Mutations in a nanobody against a bacterial fibrillin-domain protein

The target was a bacterial plastid lipid-associated protein/fibrillin conserved domain-containing protein.

Target sequence: MIDSKKALLLEMITGKNRGLLATPGDKAAILSALTQLEEFNPNPRPLEVPQLLEGNWRLLYTSSDELLGIGRFPLLELGQIYQCIRVADRKVYNIAEVQSLPLLEGLVSVAAEFEPVSEKRVNVKFNRFIIGSQRFIGYQSPNSLISDIEKGKKFIAIDFSLQARDQKGWLDITYLDEDLRIGRGNVGSVFVLTKVI

Starting nanobody, numbered sequentially rather than by an antibody scheme: QVQLQESGGGLVQAGGSLRLSCAASGSISNVVMTGWYRQAPGKEREFVAAIFWNGNINYADSVKGRFTISRDNAKNTVYLQMNSLKPEDTAVYYCAVFAVRPFIATYWGQGTQVTVSS

In silico complex, binder last:
């Protein structure tokens, strides 16, 4: 029942390149499918199950044209996109791997703190931005990058703090199980993610 | 949806000057970088100049000392002053904004043609 609704959603997302190749009809069908799945959310209070929320999540689909805008730039392709949650520290790390034709691999990363404001909603305060080459950053994996950030490493990259600004954002976690998460942001965008190692 | 609009391109003789403008149609929160990129026919798009949230500025080596990027926060506009123009500066110039949301956000303009005749 839940498994069949999950399988349907994942099938609809397959081949759409996180949404870059989704037609308006695809987007409408995906929205309908994910909305039906949200009605069977096994964890309606996701912030009360930190063990499920914790970890690295990979983006499967978004309706955000702004996030996908990296993929519209000629000679740049979106690689994997991660949102890594560290619940005990109340931190989240957004990591986008950018693939260029050969020899040039880029990385864009944003570190943030999150603050629970209800059982399913978090406010997000962004505090660090990193953009550069994967080679000069020394990027091996999401976990290794996060470790370097937490140790205070300064990267050979564009790397600066996002302090003392009006940086309002919130995200509702509208579905959560052991390997799938759906979020909805304050501008109406939806995000479908799968947990990875 | 916010759109970026470039203006100020055109035809100019070598050694001349142009000033490009990039204006956003609405507010973009949490901007971390606004930059200029260019693409000549048959070439890859290349970085030209960027201005960051904290006021830091970077230039490509090929334009350093000739081009100046600046920002007018009151007008929500970023400028590229291009002096001592050379035929090799001929390209379509694109404005780009990188911002942070729950994930990374990018915005690109449509481009403006700059042609430098010898």
């Amino acid at each position: 029942m839940i498994d069949s609704k999950k399988a349907l959603l994942l099938e609809m997302i397959t081949g759409k390149n996180r949404g870059l190749l989704a037609t308006p009809g695809d987007k409408a069908a995906i929205l309908s499918a994910l909305t039906q799945l949200e009605e069977f959310n096994p964890n309606p209070r996701p912030l009360e199950v930190p063990q499920l929320l914790e970890g690295n999540w990979r983006l499967l689909y978004t309706s955000s044209d702004e996030l996908l805008g990296i993929g519209r730039f000629p000679l740049l392709e979106l690689g994997q996109i991660y949102q890594c949650i560290r619940v005990a520290d109340r931190k989240v790390y957004n990591i986008a791997e950018v693939q260029s034709l050969p020899l040039l691999e880029g990385l864009v990363s944003v570190a943030a703190e999150f603050e629970p404001v209800s059982e399913k909603r978090v406010n997000v305060k962004f505090n660090r931005f990193i953009i550069g080459s994967q080679r000069f950053i020394g990027y091996q994996s999401p976990n290794s990058l996060i470790s370097d950030i937490e140790k205070g490493k300064k990267f050979i990259a564009i790397d600066f703090s996002l302090q003392a600004r009006d940086q309002k954002g919130w995200l509702d976690i509208t579905y959560l199980d052991e390997d799938l998460r759906i979020g909805r942001g304050n501008v109406g965008s939806v995000f479908v993610l799968t947990k990875v190692i | 949806q916010v759109q970026l609009q470039e203006s100020g391109g055109g035809l100019v003789q070598a050694g001349g000057s142009l000033r490009l403008s990039c204006a956003a149609s609405g507010s973009i929160s949490n901007v971390v970088m606004t930059g200029w990129y260019r693409q000549a026919p048959g070439k890859e798009r290349e970085f030209v100049a960027a201005i960051f949230w904290n006021g830091n500025i970077n230039y490509a080596d090929s334009v350093k000392g000739r081009f100046t990027i600046s920002r007018d926060n009151a007008k929500n506009t970023v400028y590229l002053q291009m002096n001592s123009l050379k035929p090799e500066d001929t390209a379509v110039y694109y404005c780009a904004v990188f911002a942070v949301r729950p994930f990374i956000a990018t915005y690109w303009g449509q481009g403006t043609q700059v042609t430098v005749s010898s």

Every structure and binding effect described here was predicted by computation, not measured.

The first design carried W53L in CDR2 and V100P in CDR3. Their predicted effect was to strengthen binding greatly, and the design became the baseline. The starting nanobody could not be placed reliably on the target, whereas now L53 lay against target F160, and P100 against target strand residues V110 and F126. Proline may have stiffened the loop in a useful shape, but neither mutation was tested alone.

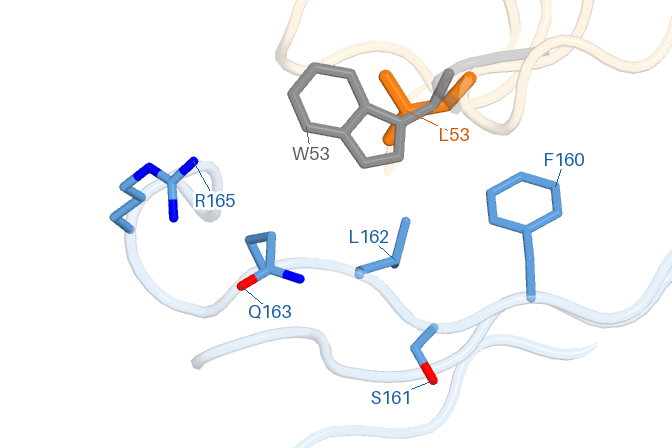
W53L near target F160 and L162, with the old side chain gray, the new one orange and target residues blue. Dashes in these pictures mark polar contacts in a single prediction; the text goes by what most predictions agree on, which may be fewer bonds.

With F103G in CDR3, the nanobody was predicted to bind far less tightly. F103 had nestled among target L67, I81, Q83, N94, F191 and L193. Removing the ring presumably emptied this largely hydrophobic pocket, and no dependable binding arrangement remained.

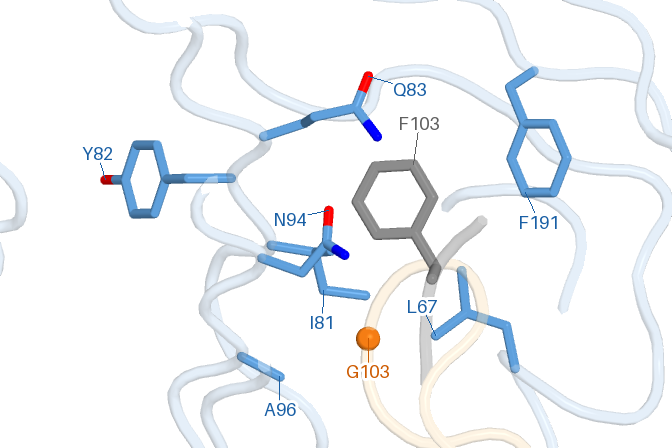
F103G laid onto the baseline pose, near target L67, I81 and F191.

Relative to the baseline, N30R in CDR1 and P100G in CDR3 made the modelled interaction far weaker. N30 had only grazed target D166 and Q167, while P100 had rested on target V110 and F126. The variant could not be positioned with confidence. Flexible glycine may have cost both packing and loop rigidity, although the arginine could also have contributed.

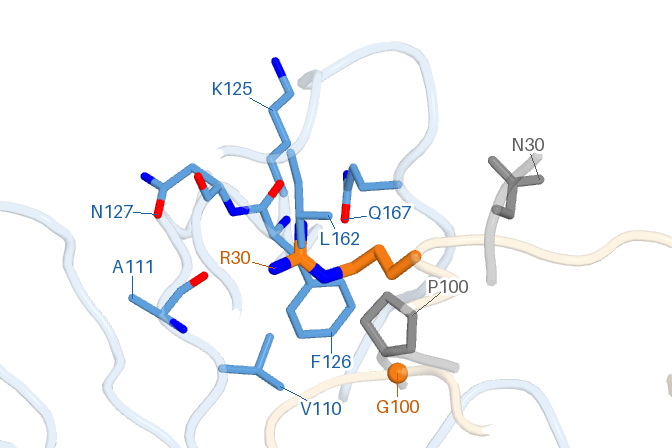
N30R and P100G laid onto the baseline pose, near target V110, F126 and Q167.

Swapping in R101D in CDR3 gave a stronger predicted binder, which became the baseline. Arginine had merely brushed target F126, and aspartate lightly touched target F126, G169 and N186. A short, acidic side chain may suit this spot better, though such faint contacts did not explain the gain.

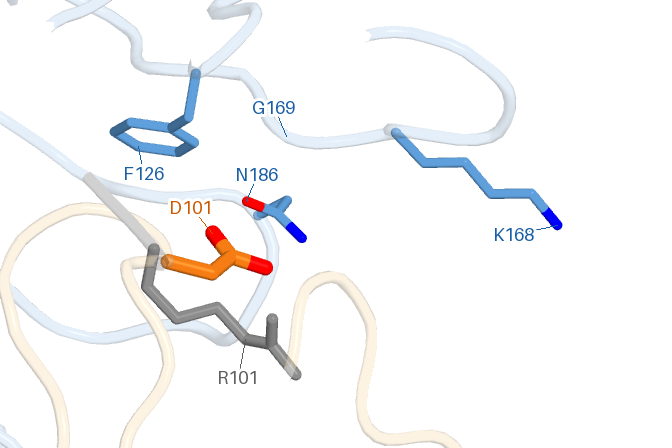
R101D near target F126, K168, G169 and N186.

Versus the baseline, the CDR3 variant T106A was expected to be about as good a binder, and it was not kept. The backbone hydrogen bond to target E66 survived, and alanine touched target I70 and F73 as well as G69. Contacts also shifted elsewhere, without net benefit. The threonine hydroxyl seemed dispensable.

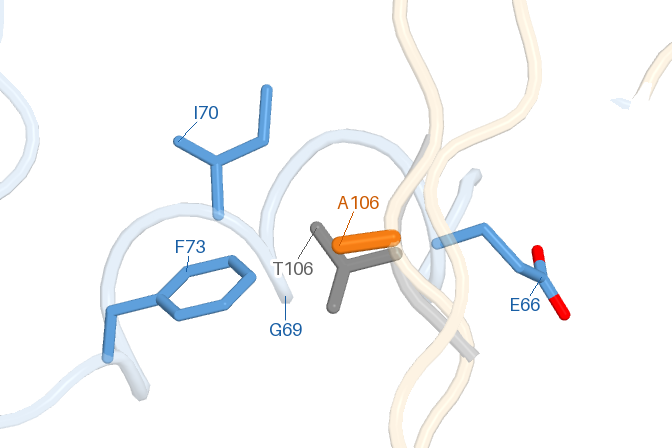
T106A beside target E66, G69, I70 and F73.

What F98L and T106A in CDR3 together did to predicted binding was strengthen it, and both entered the baseline. F98 had contacted target I70 and F73, whereas leucine kept only F73. A106 made the same contacts as in the previous design. Since T106A alone had been neutral, the gain pointed to F98L, perhaps because a smaller side chain fitted more easily beside the target's ring.

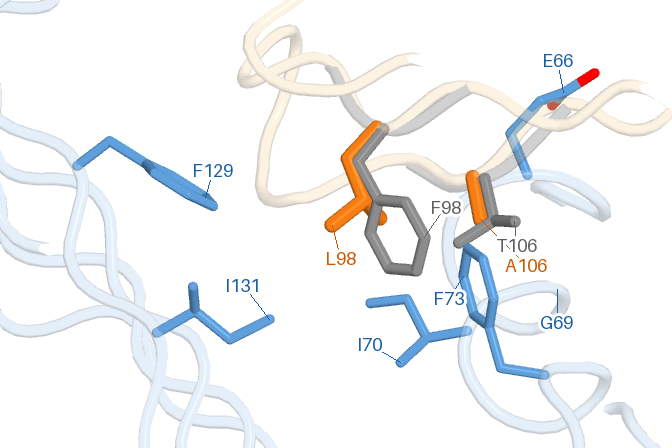
F98L and T106A near target E66, I70 and F73.

With I104V and A105I in CDR3, the nanobody was predicted to bind about as tightly, and the baseline stood. Valine kept contact with target I70, V108 and V110 but lost N94, while I105 reached target L67 in addition to E66. A small loss may have offset a small gain.

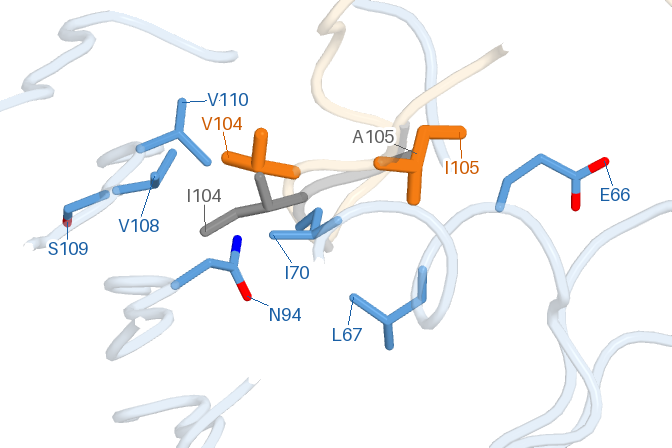
I104V and A105I near target E66, L67, I70 and N94.

Compared with the baseline, M33I in CDR1 made the computed interaction weaker. Methionine had leaned on target F73, but isoleucine met target F129 instead, and the nanobody's F52 lost its own contact with that residue. Nanobody S29 and V32 also lost contacts, suggesting that the branched side chain disturbed its neighbours.

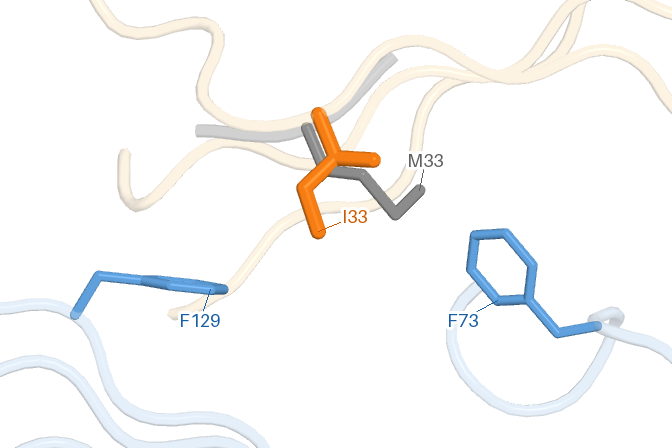
M33I with target F73 and F129.

Introducing L98F and Y107M in CDR3 produced a far weaker predicted binder. The restored phenylalanine touched target V108 and F129 as well as F73, and methionine lay against target E66 as tyrosine had. Crowding at 98, loss of the ring at 107, or both may have been responsible; the added contacts brought no evident benefit.

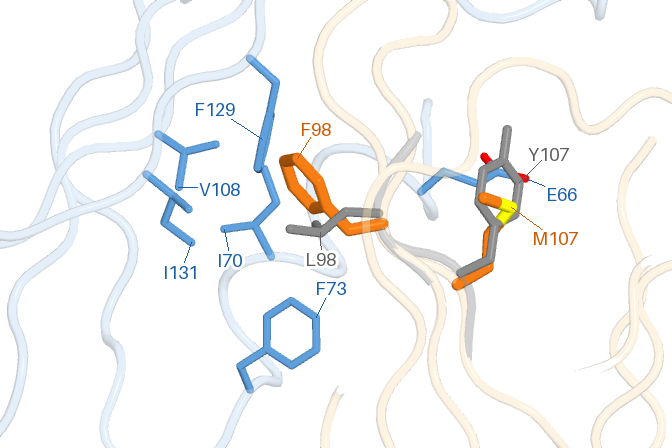
L98F and Y107M near target E66, F73, V108 and F129.

Against the baseline, the L98P variant was predicted to be much the weaker binder. Leucine had rested against target F73, and with proline no reliable complex emerged. Proline lacks an amide hydrogen and constrains the backbone, so it may have distorted the base of CDR3.

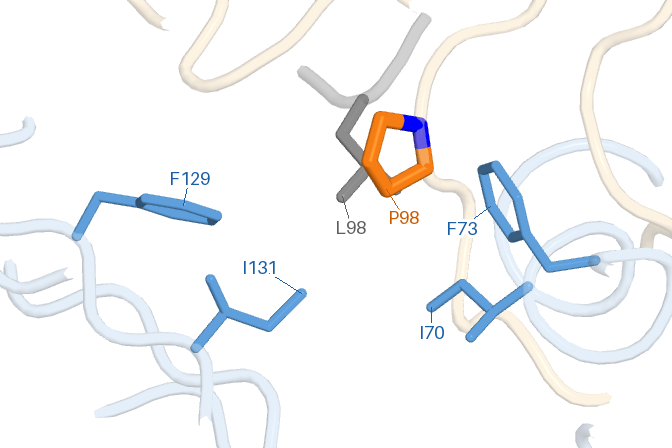
L98P laid onto the baseline pose, near target I70 and F73.

The computed effect of F52Y in CDR2 was to leave binding much as it was, and the mutation was not retained. Both rings contacted target F129 and I158, with tyrosine exchanging target F160 for I131. This hydrophobic surface apparently tolerated a hydroxyl without rewarding it.

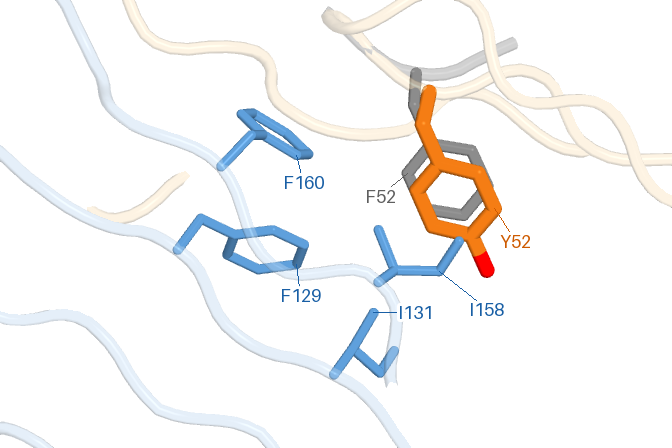
F52Y among target F129, I131, I158 and F160.

With N30K in CDR1, modelled binding was about as tight as before, so the baseline stayed. Asparagine had skimmed target R165 and Q167, whereas lysine donated a hydrogen bond to the backbone of target K168. Such a bond may gain little when it replaces bonds to water and restrains a flexible side chain.

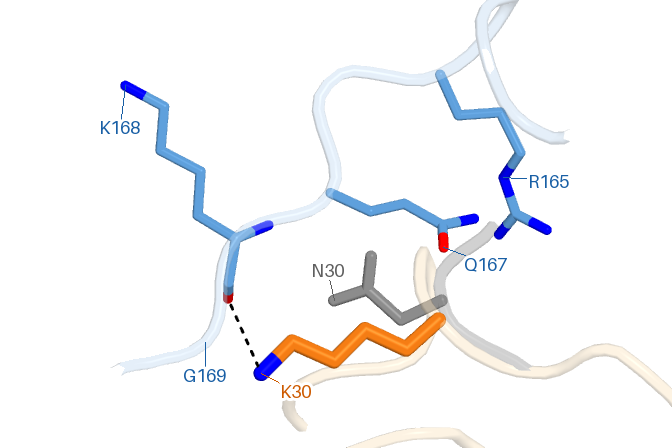
N30K near target R165, Q167 and K168.

Relative to the baseline, L53Q in CDR2 made the predicted interaction neither stronger nor weaker, and leucine was kept. Glutamine lay against target F160 just as leucine had, suggesting that this contact did not require a strictly hydrophobic partner.

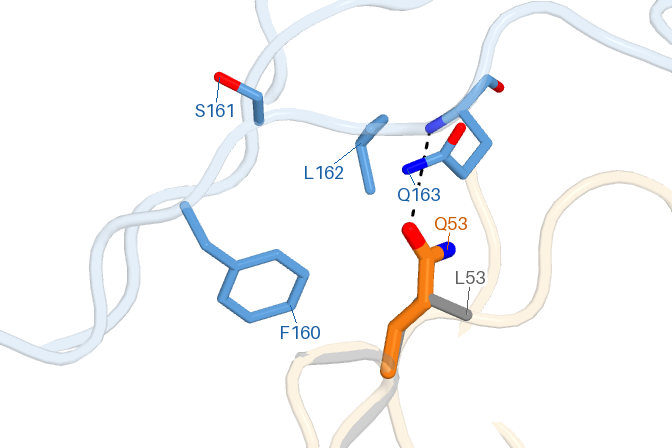
L53Q beside target F160 and Q163.

Swapping in A105L in CDR3 yielded a stronger predicted binder and a new baseline. Alanine had touched only target E66, while leucine also reached its helix neighbour L67. Elsewhere, nanobody D101 gained a hydrogen bond to target N186 and nanobody N30 met target F126, although some other contacts lapsed. Better coverage of the helix may have helped. Isoleucine had also reached L67 without a gain, but it differed in shape and had come with I104V.

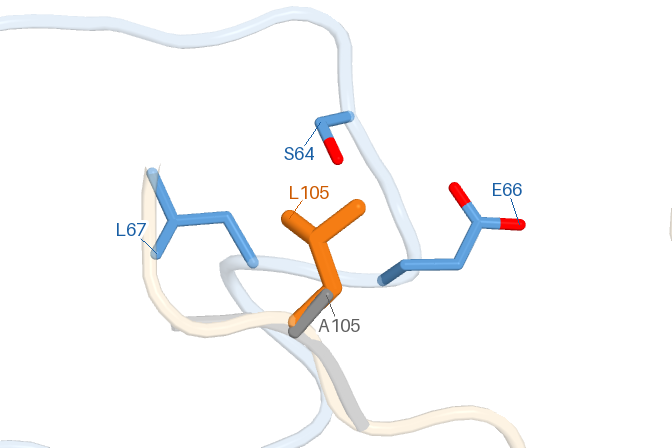
A105L beside target S64, E66 and L67.

Versus the baseline, the CDR3 variant with A99K and I104V was expected to be the weaker binder. Neither residue at 99 touched the target consistently. Valine lost target N94 and S109, and the hydrogen bond from nanobody D101 to target N186 disappeared. Looser packing was a plausible cause, though an indirect effect of lysine could not be excluded.

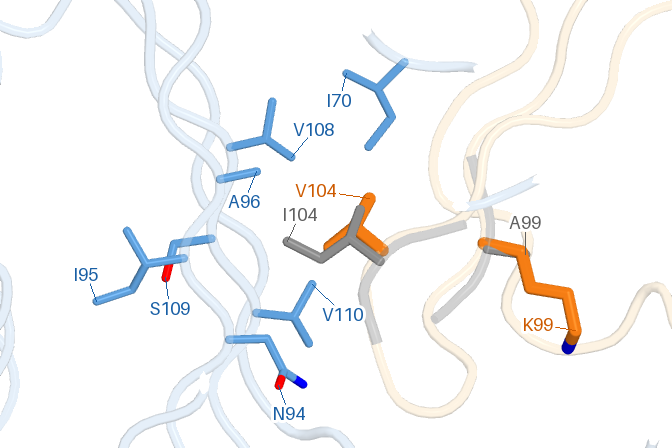
A99K and I104V, with target I70, N94, S109 and V110.

What N30F in CDR1 and D101V in CDR3 did to predicted binding was weaken it. Position 30 exchanged target F126 for L162 and Q167, and valine, unable to form aspartate's hydrogen bond to target N186, made only glancing contacts. Either change could have accounted for the loss.

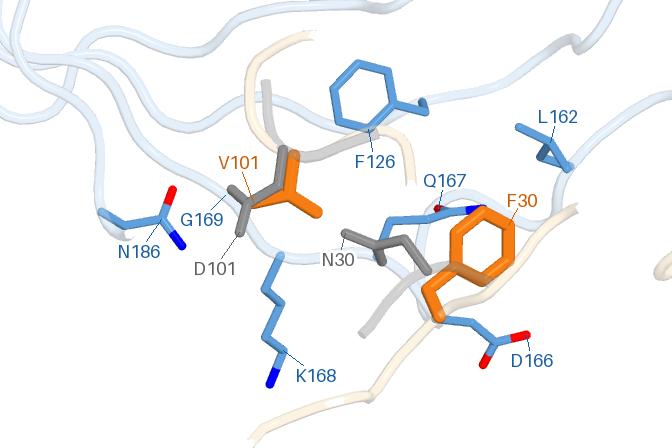
N30F and D101V near target F126, L162, Q167 and N186.

The best design carried W53L, F98L, V100P, R101D, A105L and T106A. It was predicted to bind far better than the starting nanobody, with a confidently modelled interface.

Final sequence: QVQLQESGGGLVQAGGSLRLSCAASGSISNVVMTGWYRQAPGKEREFVAAIFLNGNINYADSVKGRFTISRDNAKNTVYLQMNSLKPEDTAVYYCAVLAPDPFILAYWGQGTQVTVSS

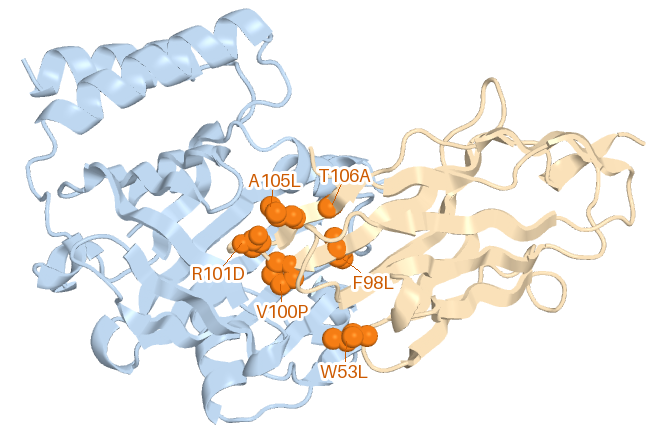
The final complex, with the target pale blue, the nanobody pale orange and side chains that differ from the start as orange spheres.

The predictions favored a largely hydrophobic CDR3 spanning the target's helix and strands. On the nanobody, this meant an aromatic ring at 103 against target L67, F191 and L193, leucine at 105 against the helix, and leucine at 98 beside target F73. Proline at 100 and isoleucine at 104 also appeared useful, although they were changed only alongside other residues. Aspartate was preferred at 101, within hydrogen-bonding reach of target N186, while either alanine or threonine at 106 supported the backbone bond to target E66.

Outside CDR3, the predictions favored methionine at nanobody position 33 against target F73, accepted either phenylalanine or tyrosine at 52, and gave no reward for extra hydrogen bonds around 30. They argued against glycine at 103, proline or phenylalanine at 98, arginine at 101 and isoleucine at 33.